# Antibody side chains against the copper chaperone CopZ

The antibody in this study covered a stretch of β-sheet on CopZ, a copper chaperone from Bacteroidota, along with an acidic loop and the edge of a helix. That surface mixed exposed hydrophobic side chains with charged ones, including an arginine on the sheet.

Target sequence: MYADTKQILIFKTNIRTPKDHHAVKNSLDTHQQISQWNIDMQDVDCVLRIESYQVKTHEIIALINSQGYQCSELE

Starting antibody Fv: VH: EVQLVQSGAEVKKPGESLKISCKGSGYNLKLIRIGWVRQMPGKGLEWMGIIDLFSSRTRYSPSFQGQVTISADKSITTAYLQWSSLKASDTAMYYCAREDFMGAGKSLDLWGQGTLVTVSS VL: DIVMTQTPLSSPVTLGQPASISCRSSQSLLDYDGKNYLSWLQQRPGQPPRLLIYEASNRFSGVPDRFSGSGAGTDFTLKISRVEAEDVGVYYCMQSVQYPRTFGGGTKVEIK

Predicted starting complex, target first:
């Protein structure tokens, strides 16, 4: 029995357009540890929200960076 | 168990200031935005604006931009709506409502009980 | 701003009969993630609004299955399969695809 608490990770990104959203969608949708995600592209910080049990912030940052986008943790 | 509790009814005169509150409990600040909705007597719902409790960033409907101030104190999970100078036309019921970005599709899924504001000379 | 137009303005209904409420938007509510950001709210007399339907067709927790939503793009419908006395009130559609969020003008459901 070790049920991890779901956590929300929040990031500032430059994912700003529908094309940008499309570019990251497959990587986020297929990630086995991400239960839900969205990007508020209407926010000035283009905020990415990740719901997961075990994903670390550095993993998300690396994933988004690998798609060619900036990503940093919002505190 | 999760709820929004608004401050009590107000009776004011034109020209007075007012700040009403909406206190939340039992939710993750990272997901929560608090919107304010006006309902004038016998009328429909009007979206006034919203505040992201995590970032304190606000957005206003154009009709309310410059007419009210939306703010928050995230240490007590409370959003505020305030007027610097009330008008008789501000007489209405004011609701706060939660917008949850992850849950119910950016809908307003939890509502406060309302704060009746009456402005009369 | 996205204009939301509801019809009818008033819907008197015999108990046990269906009711149907239309909401049309001035712009598509379909977002790039494939979802229609349209919700339906119910406001009973003297009460705050409550959420019935989100993302056009998803019933919110605790909402009876006699309420259903359908539609896409700019044209949406809320149906009550069998109206009960407790369903009296005003129903609003709301879009959340963009800021500012906007409401329809409301539809009053009443028993006749």
């Amino acid at each position: 029995m070790y049920a991890d608490t779901k956590q929300i990770l929040i990031f500032k990104t430059n994912i700003r357009t529908p094309k940008d959203h499309h570019a990251v969608k497959n990587s986020l949708d297929t990630h086995q540890q991400i239960s839900q995600w969205n990007i508020d592209m209407q926010d000035v910080d283009c905020v990415l929200r990740i719901e997961s049990y075990q994903v670390k912030t550095h993993e998300i940052i690396a994933l988004i960076n690998s798609q060619g986008y900036q990503c940093s943790e919002l505190e | 168990e999760v709820q929004l509790v608004q401050s009590g009814a107000e009776v004011k005169k034109p020209g007075e200031s007012l700040k009403i509150s909406c206190k939340g409990s039992g939710y993750n600040l990272k997901l929560i935005r608090i919107g304010w909705v006006r309902q004038m007597p016998g009328k429909g719902l009007e979206w006034m604006g919203i505040i992201d409790l995590f970032s304190s960033r606000t957005r206003y409907s154009p009709s309310f931009q410059g007419q009210v101030t939306i703010s928050a104190d995230k240490s007590i999970t409370t959003a505020y709506l305030q007027w610097s100078s009330l008008k008789a036309s501000d007489t209405a019921m004011y609701y706060c409502a939660r917008e949850d970005f992850m849950g119910a599709g950016k809908s307003l899924d939890l509502w406060g009980q309302g704060t009746l504001v009456t402005v009369s000379s | 701003d996205i204009v939301m137009t509801q019809t009818p303005l008033s819907s008197p209904v015999t108990l046990g009969q269906p009711a149907s409420i239309s909401c049309r938007s001035s712009q598509s509510l379909l977002d790039y993630d494939g979802k229609n950001y349209l919700s339906w709210l119910q406001q009973r007399p003297g009460q705050p609004p409550r959420l019935l339907i989100y993302e056009a067709s998803n019933r919110f927790s605790g909402v009876p299955d006699r309420f259903s939503g359908s539609g896409a793009g700019t044209d949406f419908t809320l149906k009550i399969s069998r109206v009960e006395a407790e369903d009296v009130g005003v129903y609003y559609c709301m879009q959340s695809v963009q800021y500012p969020r906007t409401f329809g003008g409301g539809t009053k459901v009443e028993i006749k």

All structures and outcomes came from computer modelling of the interface, not from measurement. Each variant was compared with the working design, meaning the best one up to that point. Residues are numbered sequentially along each chain, without an antibody numbering scheme.

## 1. Heavy-chain R59->W

The R59->W variant was predicted to bind about as well as the working design. In CDR-H2, the arginine had rested against target Q42 and hydrogen-bonded to its backbone, whereas tryptophan only grazed target D43.

Light-chain Y99 also lost touch with Q42, but light-chain V97 gained a backbone hydrogen bond to it, and light-chain Y32 reached target M41. These gains may have offset the losses. R59 stayed.

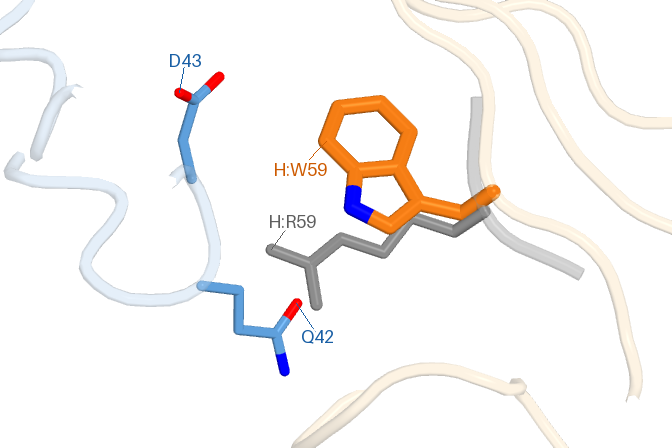
Heavy-chain R59->W beside target Q42 and D43, with the old side chain in gray, the new one in orange and target residues in blue. Here and below, any dashes link polar atoms that lie close in one sampled model; the description keeps to bonds found in a majority of the models.

## 2. Heavy-chain M102->A

Modelled binding strength for M102->A was lower than for the working design. This CDR-H3 methionine had lain across target Q36, W37, R49 and E51 on the sheet. Alanine could not be placed reliably, so its contacts were uncertain, but a methyl group was probably too short to cover that surface. Methionine was kept.

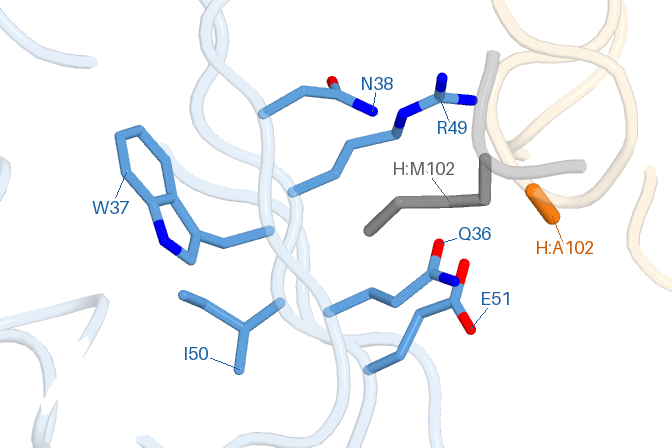
Heavy-chain M102->A with target Q36, W37, N38, R49, I50 and E51.

## 3. Heavy-chain E99->S

For the E99->S variant, predicted affinity improved. Neither side chain at this CDR-H3 position made a lasting contact with the target, so the effect was probably indirect.

Light-chain Y32 gained contact with target M41. Heavy-chain R33 lost its salt bridge to target D40 but also its unfavorable closeness to target R49, while heavy-chain D52 came near the similarly charged target D43. Removing a negative charge may have suited an acidic site, although these mixed shifts did not settle the cause. S99 entered the working design.

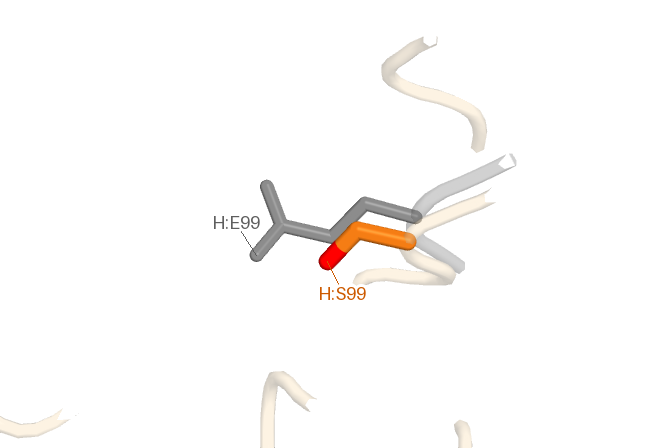
Heavy-chain E99->S, with no target residue near enough to be drawn.

## 4. Heavy-chain K30->V

With K30->V, the antibody was predicted to bind far more loosely than the working design. The CDR-H1 lysine had pressed against target I8 and I10 and hydrogen-bonded to the backbone of I8. Valine still touched I8 and kept the position's backbone hydrogen bond to target R49, but lost both the I10 contact and the bond to I8.

Lysine offers a long hydrocarbon stem ending in a hydrogen-bond donor, and this strand apparently used both features. K30 remained.

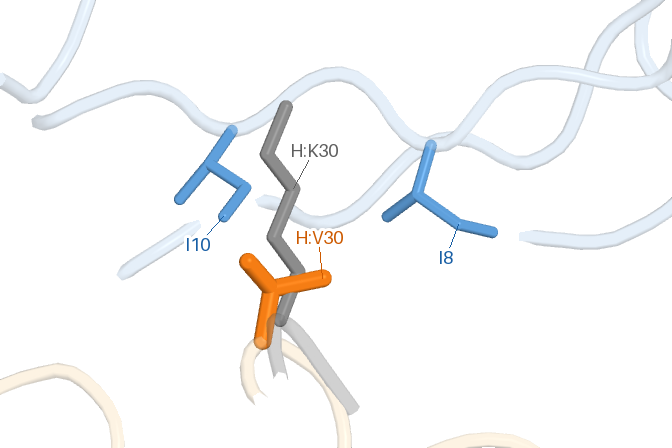
Heavy-chain K30->V next to target I8 and I10.

## 5. Heavy-chain L31->N

Binding for L31->N seemed weaker in the model. Both leucine and asparagine contacted target I8 from CDR-H1, but a polar amide was probably a poorer partner for that hydrophobic side chain. Heavy-chain F101 also lost its backbone hydrogen bond to target N38, although heavy-chain M102 gained contact there. The substitution was dropped.

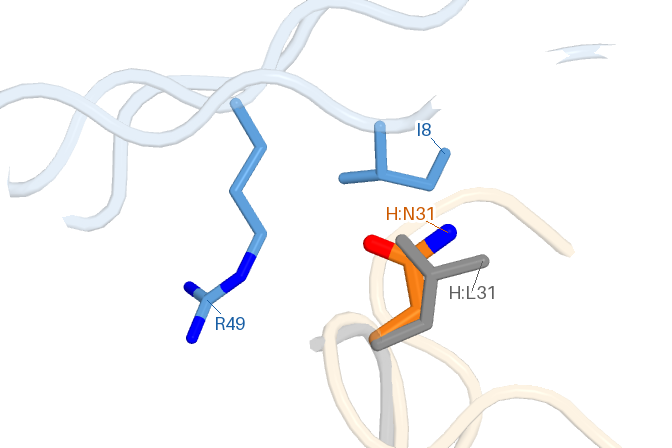
Heavy-chain L31->N with target I8 and R49.

## 6. Heavy-chain L29->V

For L29->V, computed affinity rose. Neither leucine nor valine at this CDR-H1 position consistently touched the target, and the visible gain lay elsewhere, where heavy-chain M102 settled against target N38. A smaller side chain may have changed how the loops sat, but the contacts did not establish a mechanism. V29 was carried forward with S99.

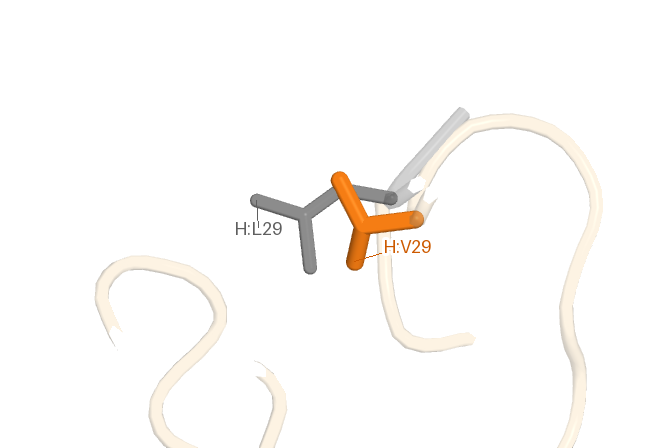
Heavy-chain L29->V, with no target residue within drawing range.

## 7. Heavy-chain F54->D

The F54->D variant was expected to bind much more loosely than the working design. From CDR-H2, the phenylalanine ring had covered target I10, L74 and E75. Aspartate merely brushed I10, and heavy-chain F101 lost its backbone hydrogen bond to target N38.

The substitution probably carried a double cost, uncovering a hydrophobic patch while bringing a negative charge toward E75. F54 was retained.

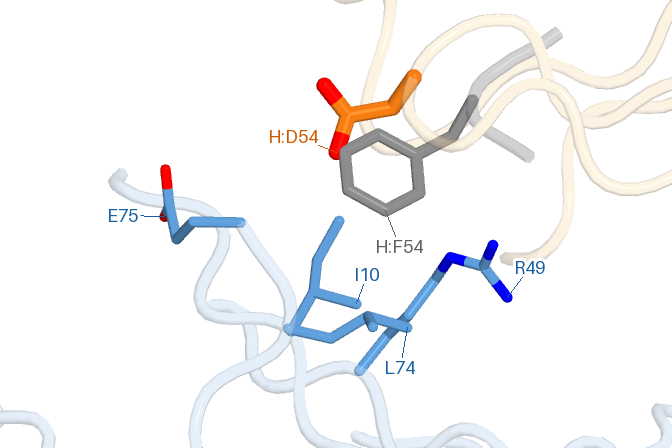
Heavy-chain F54->D among target I10, R49, L74 and E75.

## 8. Heavy-chain R57->T

Predicted binding strength for R57->T was far below that of the working design. This CDR-H2 arginine had reached along the target's acidic loop, lying against D43 and V44 and forming salt bridges with D43 and D45. Threonine made only glancing contact with D43.

Losing both length and positive charge was the likely cause, and a regained salt bridge between heavy-chain R33 and target D40 did not make up for it. The arginine stayed.

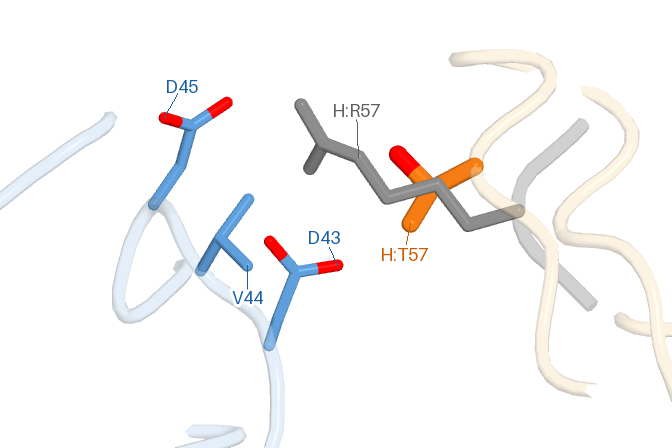
Heavy-chain R57->T beside target D43, V44 and D45.

## 9. Heavy-chain F101->M

For the F101->M variant, modelled affinity declined. The CDR-H3 phenylalanine had sat against target N38, D40 and R49, with its backbone hydrogen-bonded to N38. Methionine preserved that bond and the D40 and R49 contacts, but neither it nor heavy-chain M102 now nestled against N38. A flexible chain may have filled this spot less well than a flat ring. The working design was unchanged.

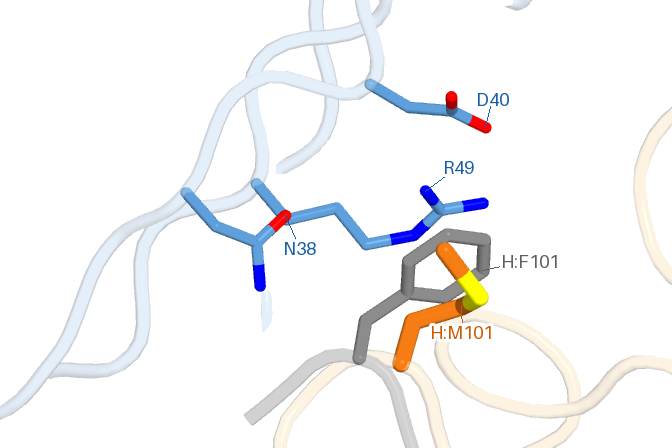
Heavy-chain F101->M with target N38, D40 and R49.

## 10. Heavy-chain F101->T

F101->T gave a looser predicted binder than the working design. Threonine kept the backbone hydrogen bond to target N38 and still touched target R49, but gave up the ring's packing against N38 and D40. The small, branched side chain presumably could not span the same area, and the variant was set aside.

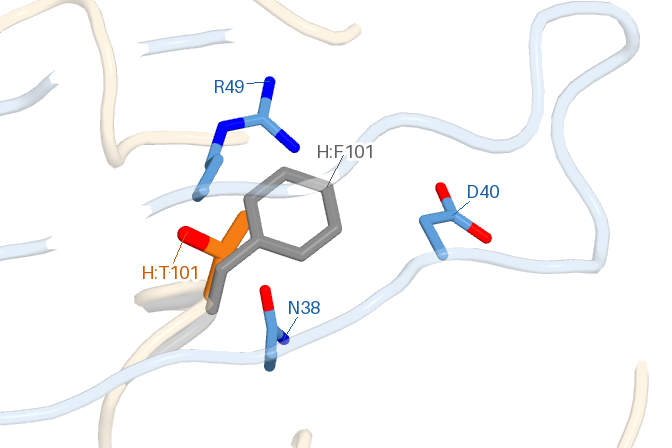
Heavy-chain F101->T facing target N38, D40 and R49.

## 11. Heavy-chain F101->L

Computed binding strength for F101->L was lower than with phenylalanine. Like threonine, leucine held the backbone bond to target N38 but rested only against target R49. Heavy-chain M102 gained a backbone hydrogen bond to target Q36 while losing its N38 contact. Hydrophobic character alone seemed insufficient here, and F101 stayed.

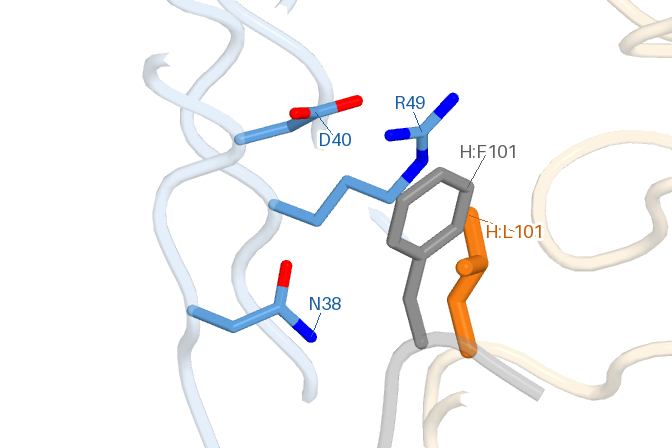
Heavy-chain F101->L near target N38, D40 and R49.

## 12. Heavy-chain F101->W

For F101->W, predicted affinity fell. Tryptophan reproduced the phenylalanine's contacts with target N38, D40 and R49, including the backbone hydrogen bond, so its own contacts did not explain the result. Heavy-chain M102 lost touch with N38, which suggested that the larger ring might have disturbed its neighbor. The working design kept phenylalanine.

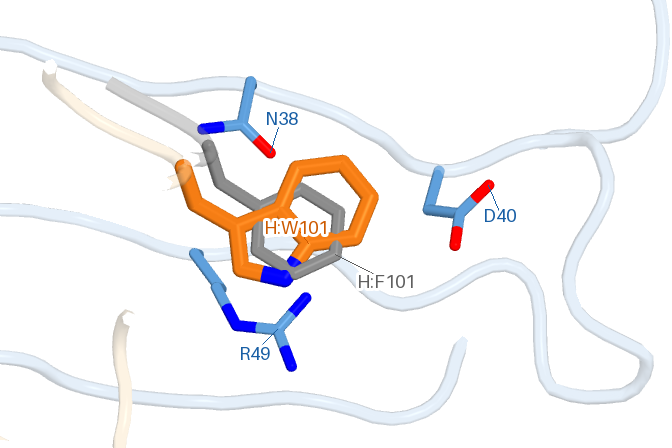
Heavy-chain F101->W alongside target N38, D40 and R49.

## 13. Heavy-chain L31->I

The L31->I variant was modelled as binding less tightly than the working design. Isoleucine touched target I8 just as leucine had, but heavy-chain F101 lost its backbone hydrogen bond to target N38, as it had with L31->N. Since polar and hydrophobic replacements both fell short, leucine's particular shape probably mattered. L31 was kept.

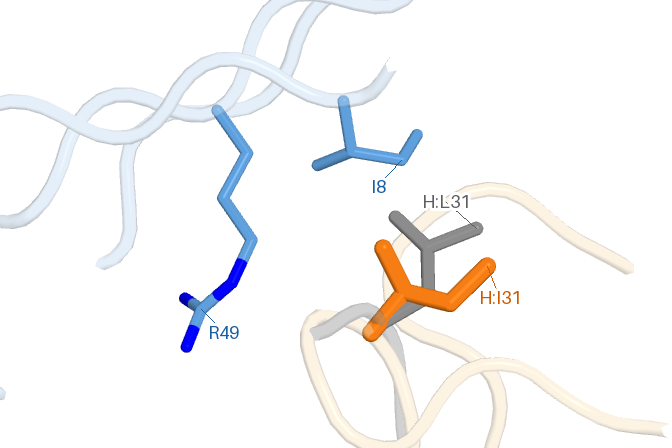
Heavy-chain L31->I beside target I8 and R49.

## 14. Heavy-chain S55->T

Predicted binding strength for S55->T was higher than for the working design. The CDR-H2 serine had only skimmed target D43, while threonine also came lightly against target V47, R49 and L74. Its extra methyl group may have filled a small gap beside V47 and L74 without sacrificing the hydroxyl, though all these contacts were faint. T55 joined the working design.

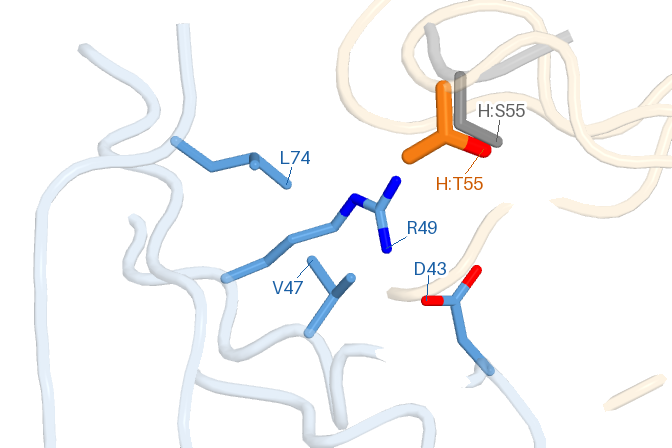
Heavy-chain S55->T among target D43, V47, R49 and L74.

## 15. Heavy-chain M102->K

For the M102->K variant, computed affinity dropped sharply. Methionine had by now been covering target Q36, W37, N38 and R49. Lysine kept Q36 and formed a salt bridge with target E51, but left the others behind. Heavy-chain F101 also lost its hydrogen bond to N38 and its contact with target D40.

The new charge pair apparently could not repay the lost packing, and a positive charge near R49 may have added to the cost. M102 remained.

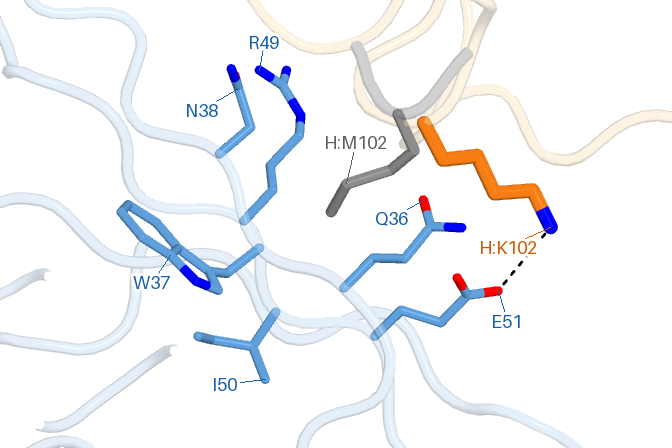
Heavy-chain M102->K with target Q36, W37, N38, R49, I50 and E51.

## The final design and what CopZ asked of it

The best design carried heavy-chain L29->V/S55->T/E99->S. It was predicted to bind far better than the starting antibody, and its interface was modelled with confidence.

Final antibody Fv: VH: EVQLVQSGAEVKKPGESLKISCKGSGYNVKLIRIGWVRQMPGKGLEWMGIIDLFTSRTRYSPSFQGQVTISADKSITTAYLQWSSLKASDTAMYYCARSDFMGAGKSLDLWGQGTLVTVSS VL: DIVMTQTPLSSPVTLGQPASISCRSSQSLLDYDGKNYLSWLQQRPGQPPRLLIYEASNRFSGVPDRFSGSGAGTDFTLKISRVEAEDVGVYYCMQSVQYPRTFGGGTKVEIK

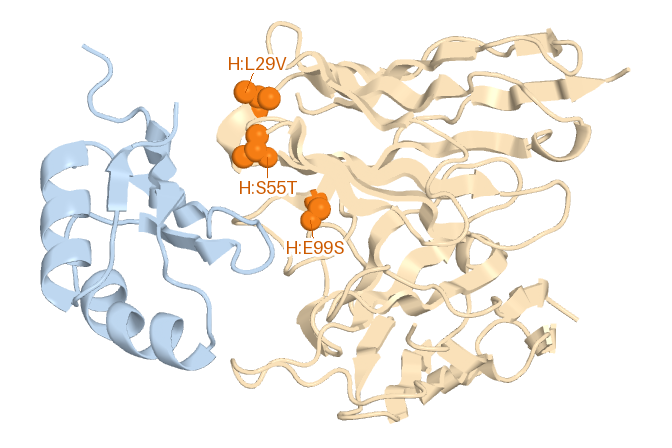
The whole final complex, with the target in pale blue, the antibody in pale orange and the side chains that differ from the start as orange spheres.

The predictions favored an interface carried mainly by the heavy chain. The target's hydrophobic patch of I8, I10 and L74 was best served by a long hydrogen-bond donor at heavy-chain 30, leucine at 31 and an aromatic ring at 54. Its acidic loop favored a long, positive side chain at heavy-chain 57. The sheet around target N38 and R49 preferred phenylalanine at heavy-chain 101 and the long, uncharged methionine at 102.

Heavy-chain D52 paired with target R49, and light-chain Y32 and Y99 touched the helix and loop, though none of them was varied. Heavy-chain 59 tolerated tryptophan. Where direct contact was faint or absent, the predictions favored modest side chains: valine at heavy-chain 29, threonine at 55 and serine at 99.

They argued against shortening the main contact residues, trading broad packing for a charge, and assuming that a chemically similar side chain would fit equally well.